# Tuning a nanobody against a Gemmatimonadota carrier domain

The surface this nanobody covered was mostly helical, with exposed hydrophobic side chains beside a strip of acidic ones and the N-terminal tail along one edge. It belongs to a carrier domain-containing protein from Gemmatimonadota, of which the sequence here may be a single domain. All structures and binding effects below were computed, not measured, and may be mistaken.

Target: MSPRSEDFEAGMVAWLNAHFASEGVVVGAETLLFDGGLINSIRVLELIAWTEDAIGMEIPDSRIRMDNFRTIRRIAQVFIEEGTDVAA

Starting nanobody: QVKLEESGGGSVQAGGSLRLSCAASGHTGIPAAMGWFRQVPGKEREGVARINIESDFRWYADSVRDRFTISQDNAKNTVYLQMNSLKLEDTAIYYCTLRLRSPSNIRRATLVWGQGTQVTVSS

This is the structural model for those sequences.
Amino acid sequence: MSPRSEDFEAGMVAWLNAHFASEGVVVGAETLLFDGGLINSIRVLELIAWTEDAIGMEIPDSRIRMDNFRTIRRIAQVFIEEGTDVAA
Amino acid sequence: QVKLEESGGGSVQAGGSLRLSCAASGHTGIPAAMGWFRQVPGKEREGVARINIESDFRWYADSVRDRFTISQDNAKNTVYLQMNSLKLEDTAIYYCTLRLRSPSNIRRATLVWGQGTQVTVSS
Repeated sequence: MSPRSEDFEAGMVAWLNAHFASEGVVVGAETLLFDGGLINSIRVLELIAWTEDAIGMEIPDSRIRMDNFRTIRRIAQVFIEEGTDVAA
Repeated sequence: QVKLEESGGGSVQAGGSLRLSCAASGHTGIPAAMGWFRQVPGKEREGVARINIESDFRWYADSVRDRFTISQDNAKNTVYLQMNSLKLEDTAIYYCTLRLRSPSNIRRATLVWGQGTQVTVSS
């Protein structure tokens, strides 16, 4: 069972601000994650892994697209609100 | 070899409380998440609660939200499930789970299951 979208967003906001957002920028739900170097290619794997841990399942490779990970809000929309009906 | 040591189950009257514990040991991967699933015989397992180890992010099934609280003690590699206001429908076998990530490929994870702990709620 996936979490509520609002809980997922709050959790990821807290995680990114505590762990990855060290450049004097506060991350929110609508922050563009790849703008300004906040998330690079190595960190995107950690973002995907965190999402998989939160939803309790692997994200199929076909759904791993940069557009789906642009913002925390978009991730929640795709993988919490829309994505519980898609199995790999 | 990975071990999940579960405790705290038992019988309680409706409205009562129980606290489950699960201690992890013997793992070589990165602990990513811990939590509980439950199963009523003859039905499919359902997720109850889960906690992300690094971020302390917690989430709950809607049926237990506001009654159950998951928490962790990282020094002991242990998670707890405080179950309050127990109902007859909470009767089930509760399985602790540990999600371990490979240090060489963080997209690769395995789910380890405990042996299960019976919780019985009576009127």

Numbering runs sequentially along each chain, not by an antibody scheme. At the start, the binder's CDR2 laid Phe57 against target Asp7, Phe8, Gly11 and Trp50, and Trp59 against the tail. From CDR3, Arg99, Arg101 and Arg107 met the target's acidic Glu52, Asp53 and Asp61, while Ile106 rested on target Leu45 and Ala49.

All mutations were in the binder. Each design was built on and compared with the template, meaning the best design up to that point.

## Design 1: E54D and S55N

With E54D and S55N applied, contact with the target was expected to weaken. In CDR2, Glu54 had only grazed target His19, and Ser55 target Trp15 and Trp50. The variant could not be placed reliably, and such faint contacts hardly explained why, so the starting nanobody stayed the template.

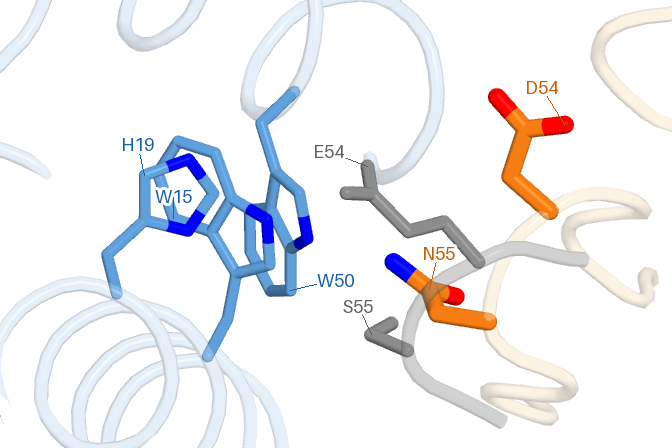
S55N and E54D near target Trp15, His19 and Trp50, with old side chains in gray, new ones in orange and target residues in blue. These views use one predicted model apiece and draw its polar contacts as dashes; the text goes by what most predictions agree on, which may be fewer bonds.

## Design 2: F57R and R101Y

According to the prediction, the F57R/R101Y variant bound far worse than the template. Phe57 had occupied the patch around target Phe8 and Trp50, while Arg101 had formed salt bridges with target Glu52 and Asp53. No dependable pose emerged. Putting a charge on a greasy patch and removing one from an acidic patch could each have hurt.

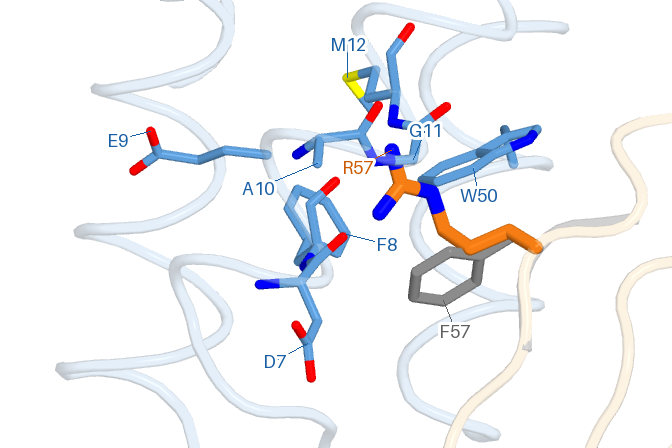
F57R, laid onto the earlier pose, beside target Asp7, Phe8, Gly11 and Trp50.

## Design 3: F57I and R107K

As a result of F57I and R107K, predicted affinity was lost. Arg107 had paired with target Glu52 and Asp61 and hydrogen-bonded to the target backbone at Ile59. Lysine kept its charge, whereas isoleucine gave up the flat ring that Phe57 had laid near target Trp50. The binding mode was uncertain, and the two effects could not be separated.

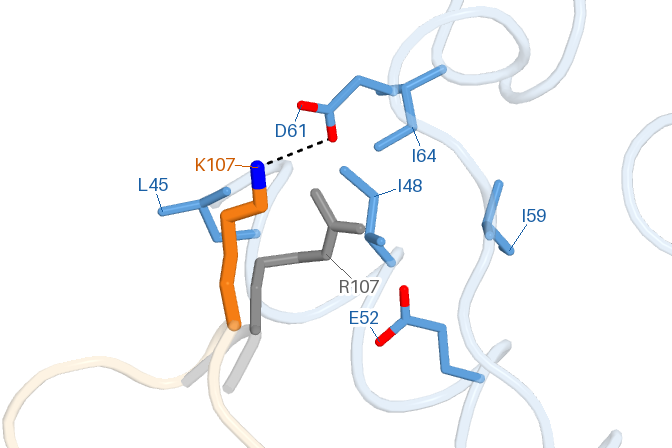
R107K among target Leu45, Ile48, Glu52, Ile59 and Asp61.

## Design 4: N52V and E54S

With N52V and E54S in place, the modelled interaction strengthened, and this became the template. Asn52 had merely brushed the target, but Val52 packed against target Asp53 and Ala54. Ser54 made no lasting contact. Closer packing, or one less negative charge near an acidic target, may have outweighed the contacts lost between binder Arg50 and target Ala54, and between binder Arg101 and target Ala49.

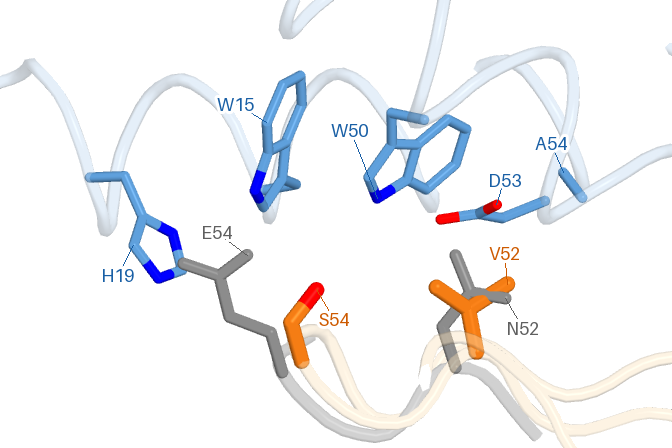
N52V and E54S near target His19, Trp50, Asp53 and Ala54.

## Design 5: R50N and R107I

The prediction had R50N/R107I binding worse than the template. Asn50 in CDR2 hydrogen-bonded to the backbone of target Asp53, which Arg50 had only skimmed in this template. Ile107 lay on target Leu45 but gave up arginine's links to Glu52, Asp61 and Ile59. Binder Arg108 found a salt bridge to target Glu58, which apparently did not make up for removing two positive charges.

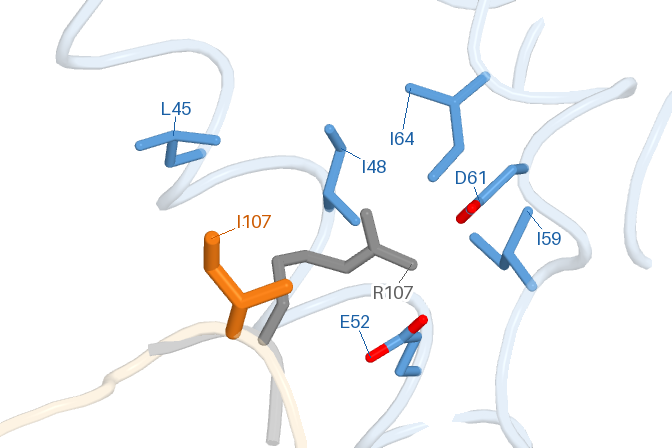
R107I beside target Leu45, Glu52, Ile59 and Asp61.

## Design 6: S54I and R101K

S54I and R101K together cost predicted affinity. Binder position 54 stayed off the target, and Lys101 kept the salt bridge to target Asp53, so the mutated sites explained little. Elsewhere, binder Val52 and Trp59 both lost hold of target Ala54, hinting that CDR2 had shifted.

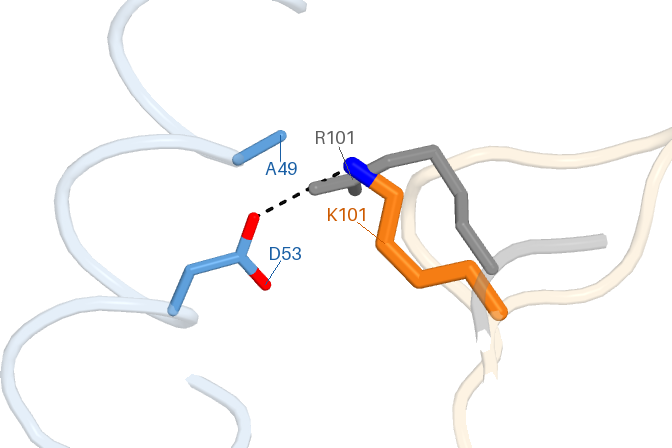
R101K next to target Ala49 and Asp53.

## Design 7: S55M and I106P

On applying S55M and I106P, computed binding weakened sharply. In the template, Ser55 nestled against target Trp15 and Trp50 and hydrogen-bonded to the latter. Met55, with no hydroxyl, kept only Trp15. Pro106 scarcely reached target Ala49 and left Leu45 behind, and binder Phe57 slipped off target Phe8. Both loops seemed to fit less snugly.

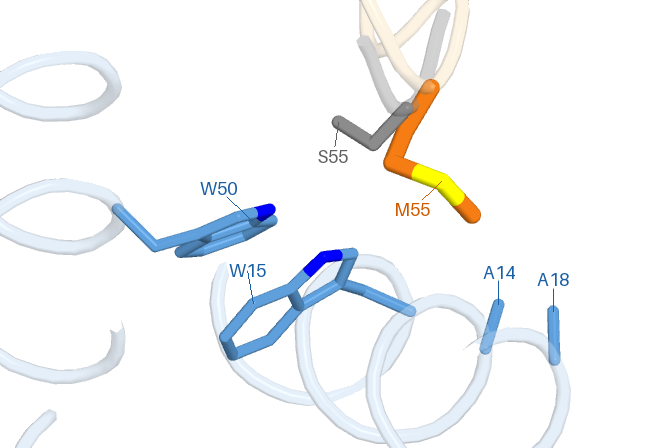
S55M beside target Trp15 and Trp50.

## Design 8: S55E and R107W

The S55E/R107W variant was predicted to bind far worse than the template, and it had no trustworthy pose. Glutamate put a charge where little Ser55 had fitted against the target's tryptophans. Tryptophan put a bulky neutral ring where Arg107 had met target Glu52 and Asp61. Either was a plausible mismatch.

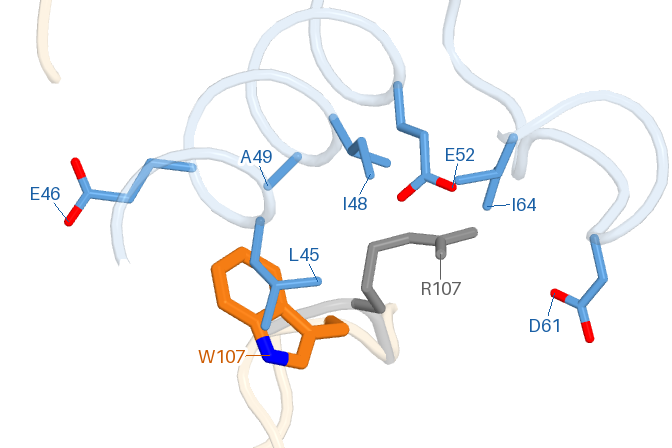
R107W among target Leu45, Ile48, Glu52 and Asp61.

## Design 9: R50I and I106H

With R50I and I106H, much of the expected affinity was lost. Arg50 had sat loosely by target Asp53, where its charge may have helped even without close contact. Histidine was a more polar partner than isoleucine for target Leu45 and Ala49. These remained guesses, since the complex could not be modelled with confidence.

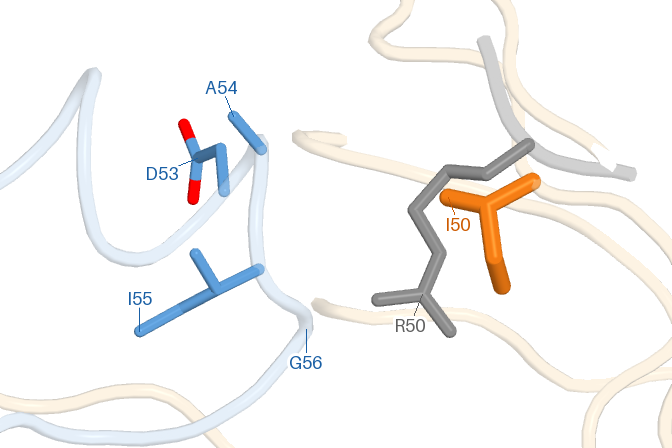
R50I near target Asp53, Ala54 and Gly56.

## Design 10: F57R and I106Q

Once F57R and I106Q were applied, predicted contact with the target weakened greatly, leaving no convincing placement. Phe57 had by now spread onto target Pro3 and Ala54 as well, and Ile106 had covered target Leu45 and Ala49. Both swaps offered polar groups to largely nonpolar surfaces, probably a poor trade.

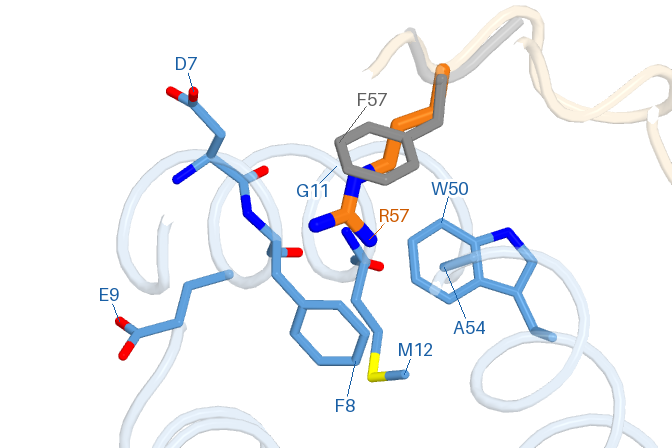
F57R, overlaid on the earlier pose, among target Asp7, Phe8, Trp50 and Ala54.

## Design 11: R107P and A109L

By the prediction, R107P/A109L bound far worse than the template. Proline removed the charge facing target Glu52 and Asp61 and may have bent CDR3. Leucine added bulk where Ala109 had only just reached target Glu58. Without a reliable pose, neither could be singled out.

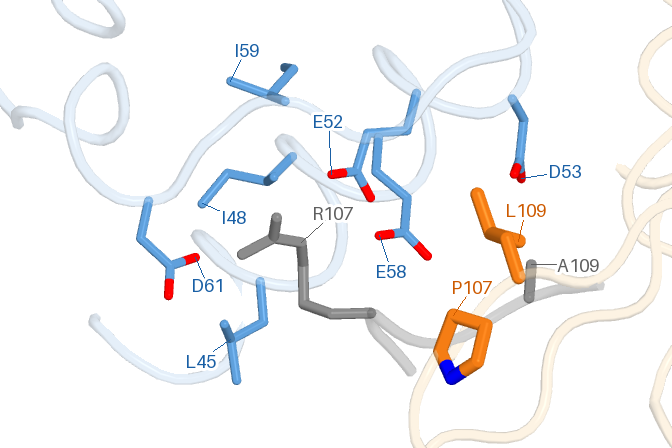
R107P and A109L, set on the earlier pose, near target Glu52, Glu58 and Asp61.

## Design 12: W59F and L111D

As a result of W59F and L111D, predicted affinity was gained, and this became the template. Trp59 had covered target Met1, Ser2 and Pro3 and hydrogen-bonded to the backbone of Ala54. Phe59, lacking the indole NH, simply packed on Pro3 and Ala54. CDR3 position 111 made no stable contact before or after.

The gain may have been indirect: binder Arg50 regained its bond to the backbone of target Asp53, and Arg101 returned to target Ala49 and Glu52, although Phe57 and Arg107 shed some packing.

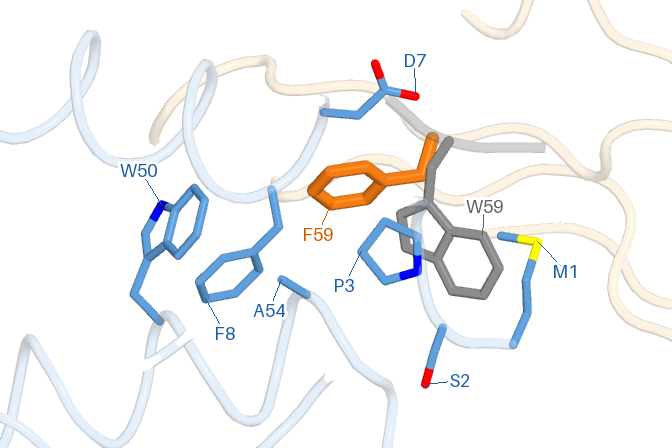
W59F beside target Met1, Ser2, Pro3 and Ala54.

## Design 13: A32V and R107V

With A32V and R107V applied, the modelled binding became much weaker. Val32 in CDR1 pressed on target Asp53, which alanine had only brushed, but binder Val52 came off that residue and Ser55 left target Trp15. Val107 hardly reached target Leu45 and lost arginine's polar links. A short, neutral side chain seemed ill suited to that acidic corner.

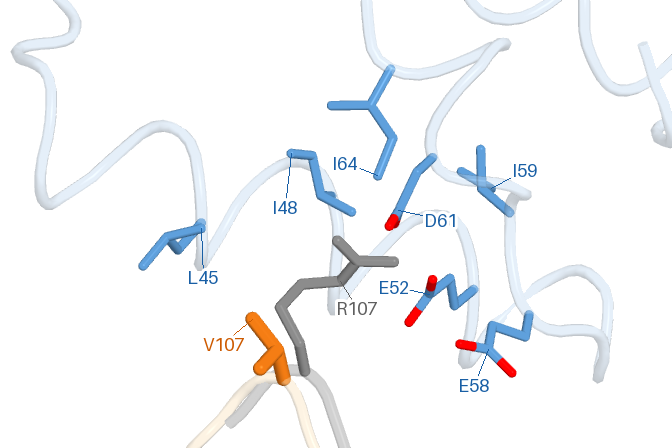
R107V near target Leu45, Ile48, Glu52 and Asp61.

## Design 14: F59D and R101I

The F59D/R101I variant bound far worse than the template in the prediction, with no credible pose. Aspartate replaced a ring that had rested on target Pro3 and Ala54, and isoleucine could not reproduce Arg101's salt bridges to target Glu52 and Asp53. Both also made the binder more negative, presumably unwelcome on this surface.

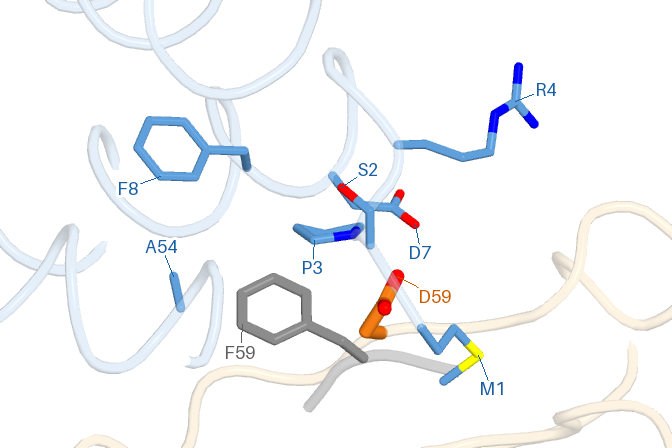
F59D beside target Pro3, Asp7, Phe8 and Ala54.

## Design 15: R50L and R99K

R50L and R99K brought a large loss of predicted affinity. Both arginines had held target Asp53, Arg50 by its backbone and Arg99 by its carboxylate. Leucine's side chain cannot donate a hydrogen bond, and lysine has less reach than arginine. That grip may have loosened, though the pose was too uncertain to tell.

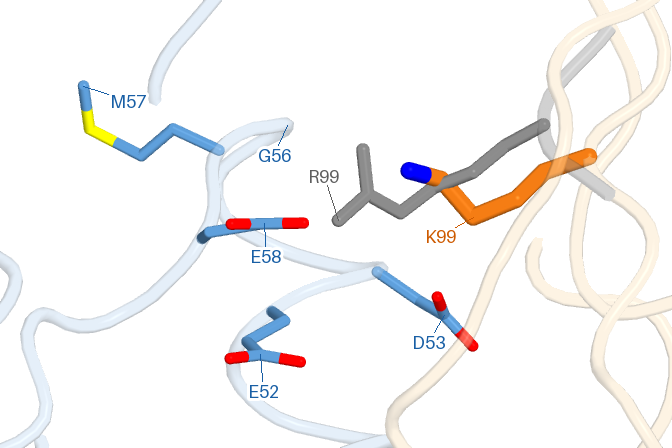
R99K near target Glu52, Asp53 and Glu58.

## Design 16: F59W and R107K

When F59W and R107K were applied, the computed interaction strengthened, making this the template. The restored Trp59 again covered target Met1, Ser2 and Pro3 and bonded to the backbone of Ala54. Binder Ser55 and Phe57 gained packing on target Trp50 and Ala54, respectively.

Lys107 kept only the contact with target Leu45, so arginine's salt bridges were evidently dispensable here, though the retained charge may still have helped at a distance. In hindsight, this pointed to F57I as the likelier problem in design 3.

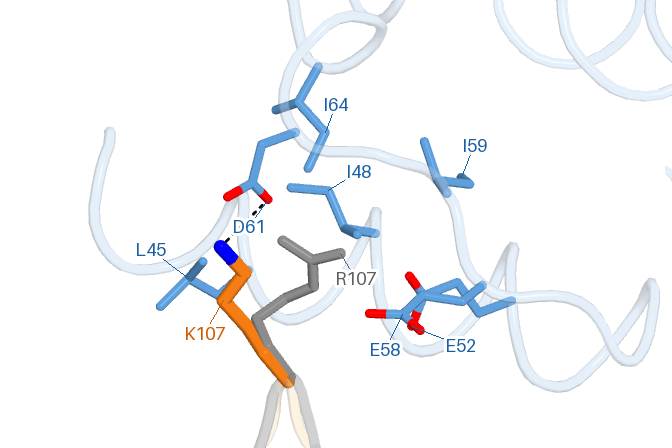
R107K among target Leu45, Ile48, Glu52 and Asp61.

## Design 17: R99K and I106L

According to the prediction, R99K/I106L bound worse than the template. Lys99 only skimmed target Glu52 and Asp53, losing arginine's salt bridge to the latter. Leu106 failed to settle on target Leu45, Glu46 and Ala49 as isoleucine had. Charge and hydrophobicity were conserved, so side-chain shape probably mattered.

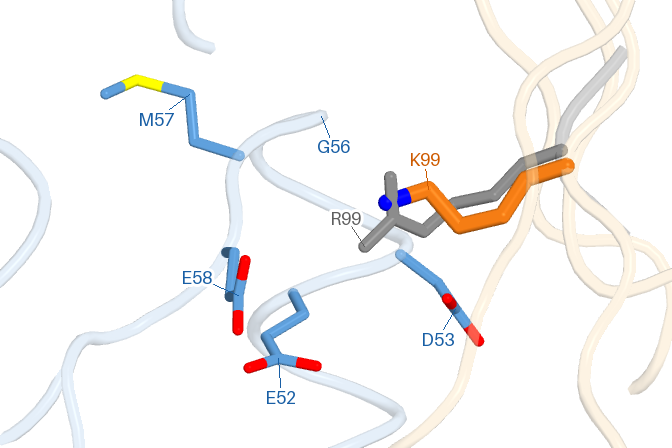
R99K beside target Glu52, Asp53 and Gly56.

## Design 18: I53T and F57Y

Following I53T and F57Y, predicted affinity fell steeply. Binder position 53 stayed clear of the target and Tyr57 kept phenylalanine's partners, while binder Ser55 lost its packing on target Trp50. The contacts did not account for so large a drop. A poorly accommodated tyrosine hydroxyl or a reshaped CDR2 was possible.

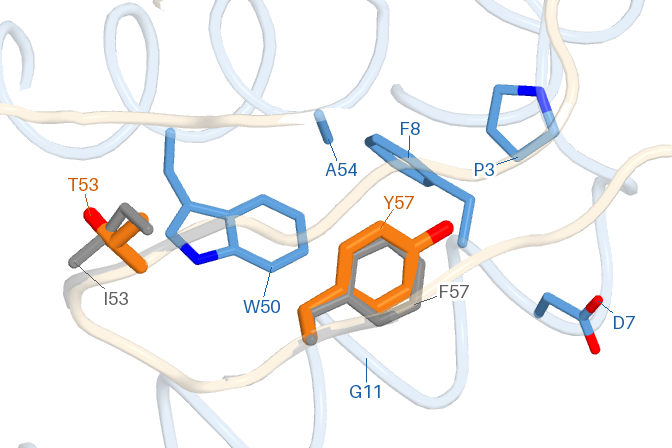
F57Y and I53T with target Asp7, Phe8, Gly11, Trp50 and Ala54.

## Design 19: A33Y and D111E

With A33Y and D111E applied, expected binding weakened markedly. Tyr33 in CDR1 packed on target Asp53 as alanine had, and Glu111 lost aspartate's faint touch on target Gly56. Binder Arg99 lost packing on Asp53, and Val52 and Trp59 let go of target Ala54, despite new backbone hydrogen bonds from Arg50 and Trp59. The large ring may have crowded its neighbours.

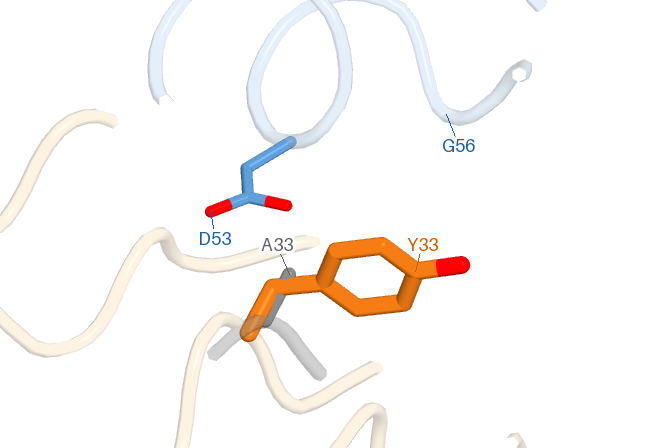
A33Y beside target Asp53 and Gly56.

## The final design

Design 16 was the best overall, with a confidently modelled interface and far better predicted binding than the start. It carried N52V, E54S, R107K and L111D, with position 59 back at tryptophan.

Final nanobody: QVKLEESGGGSVQAGGSLRLSCAASGHTGIPAAMGWFRQVPGKEREGVARIVISSDFRWYADSVRDRFTISQDNAKNTVYLQMNSLKLEDTAIYYCTLRLRSPSNIKRATDVWGQGTQVTVSS

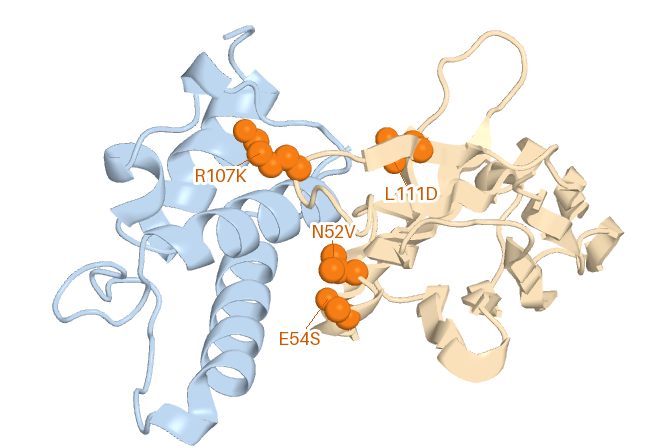
The whole final complex, with the target in pale blue, the binder in pale orange and side chains that differ from the start as orange spheres.

## What this target wants from a binder

Mutations always came in pairs, so preferences at single positions were inferences. In CDR2, the predictions favored Phe57 on the patch around target Phe8 and Trp50, a small hydroxyl-bearing Ser55 by the target's tryptophans, and a compact Val52 against target Asp53 and Ala54. Position 59 did well with an aromatic ring on the target's tail. Framework Asp62 and Arg65 paired with target Arg4 and Asp7 but were never varied.

Around target Glu52 and Asp53, the predictions favored arginine at binder positions 50, 99 and 101, with small residues at 32 and 33. Ile106 suited target Leu45 and Ala49, and position 107 appeared to want a positive charge, whether lysine or arginine.

The predictions argued against stripping those positive charges, putting polar groups at binder positions 57 or 106, and introducing proline at 106 or 107. Even mild swaps such as R99K, I106L and F57Y appeared only in designs predicted to bind less well.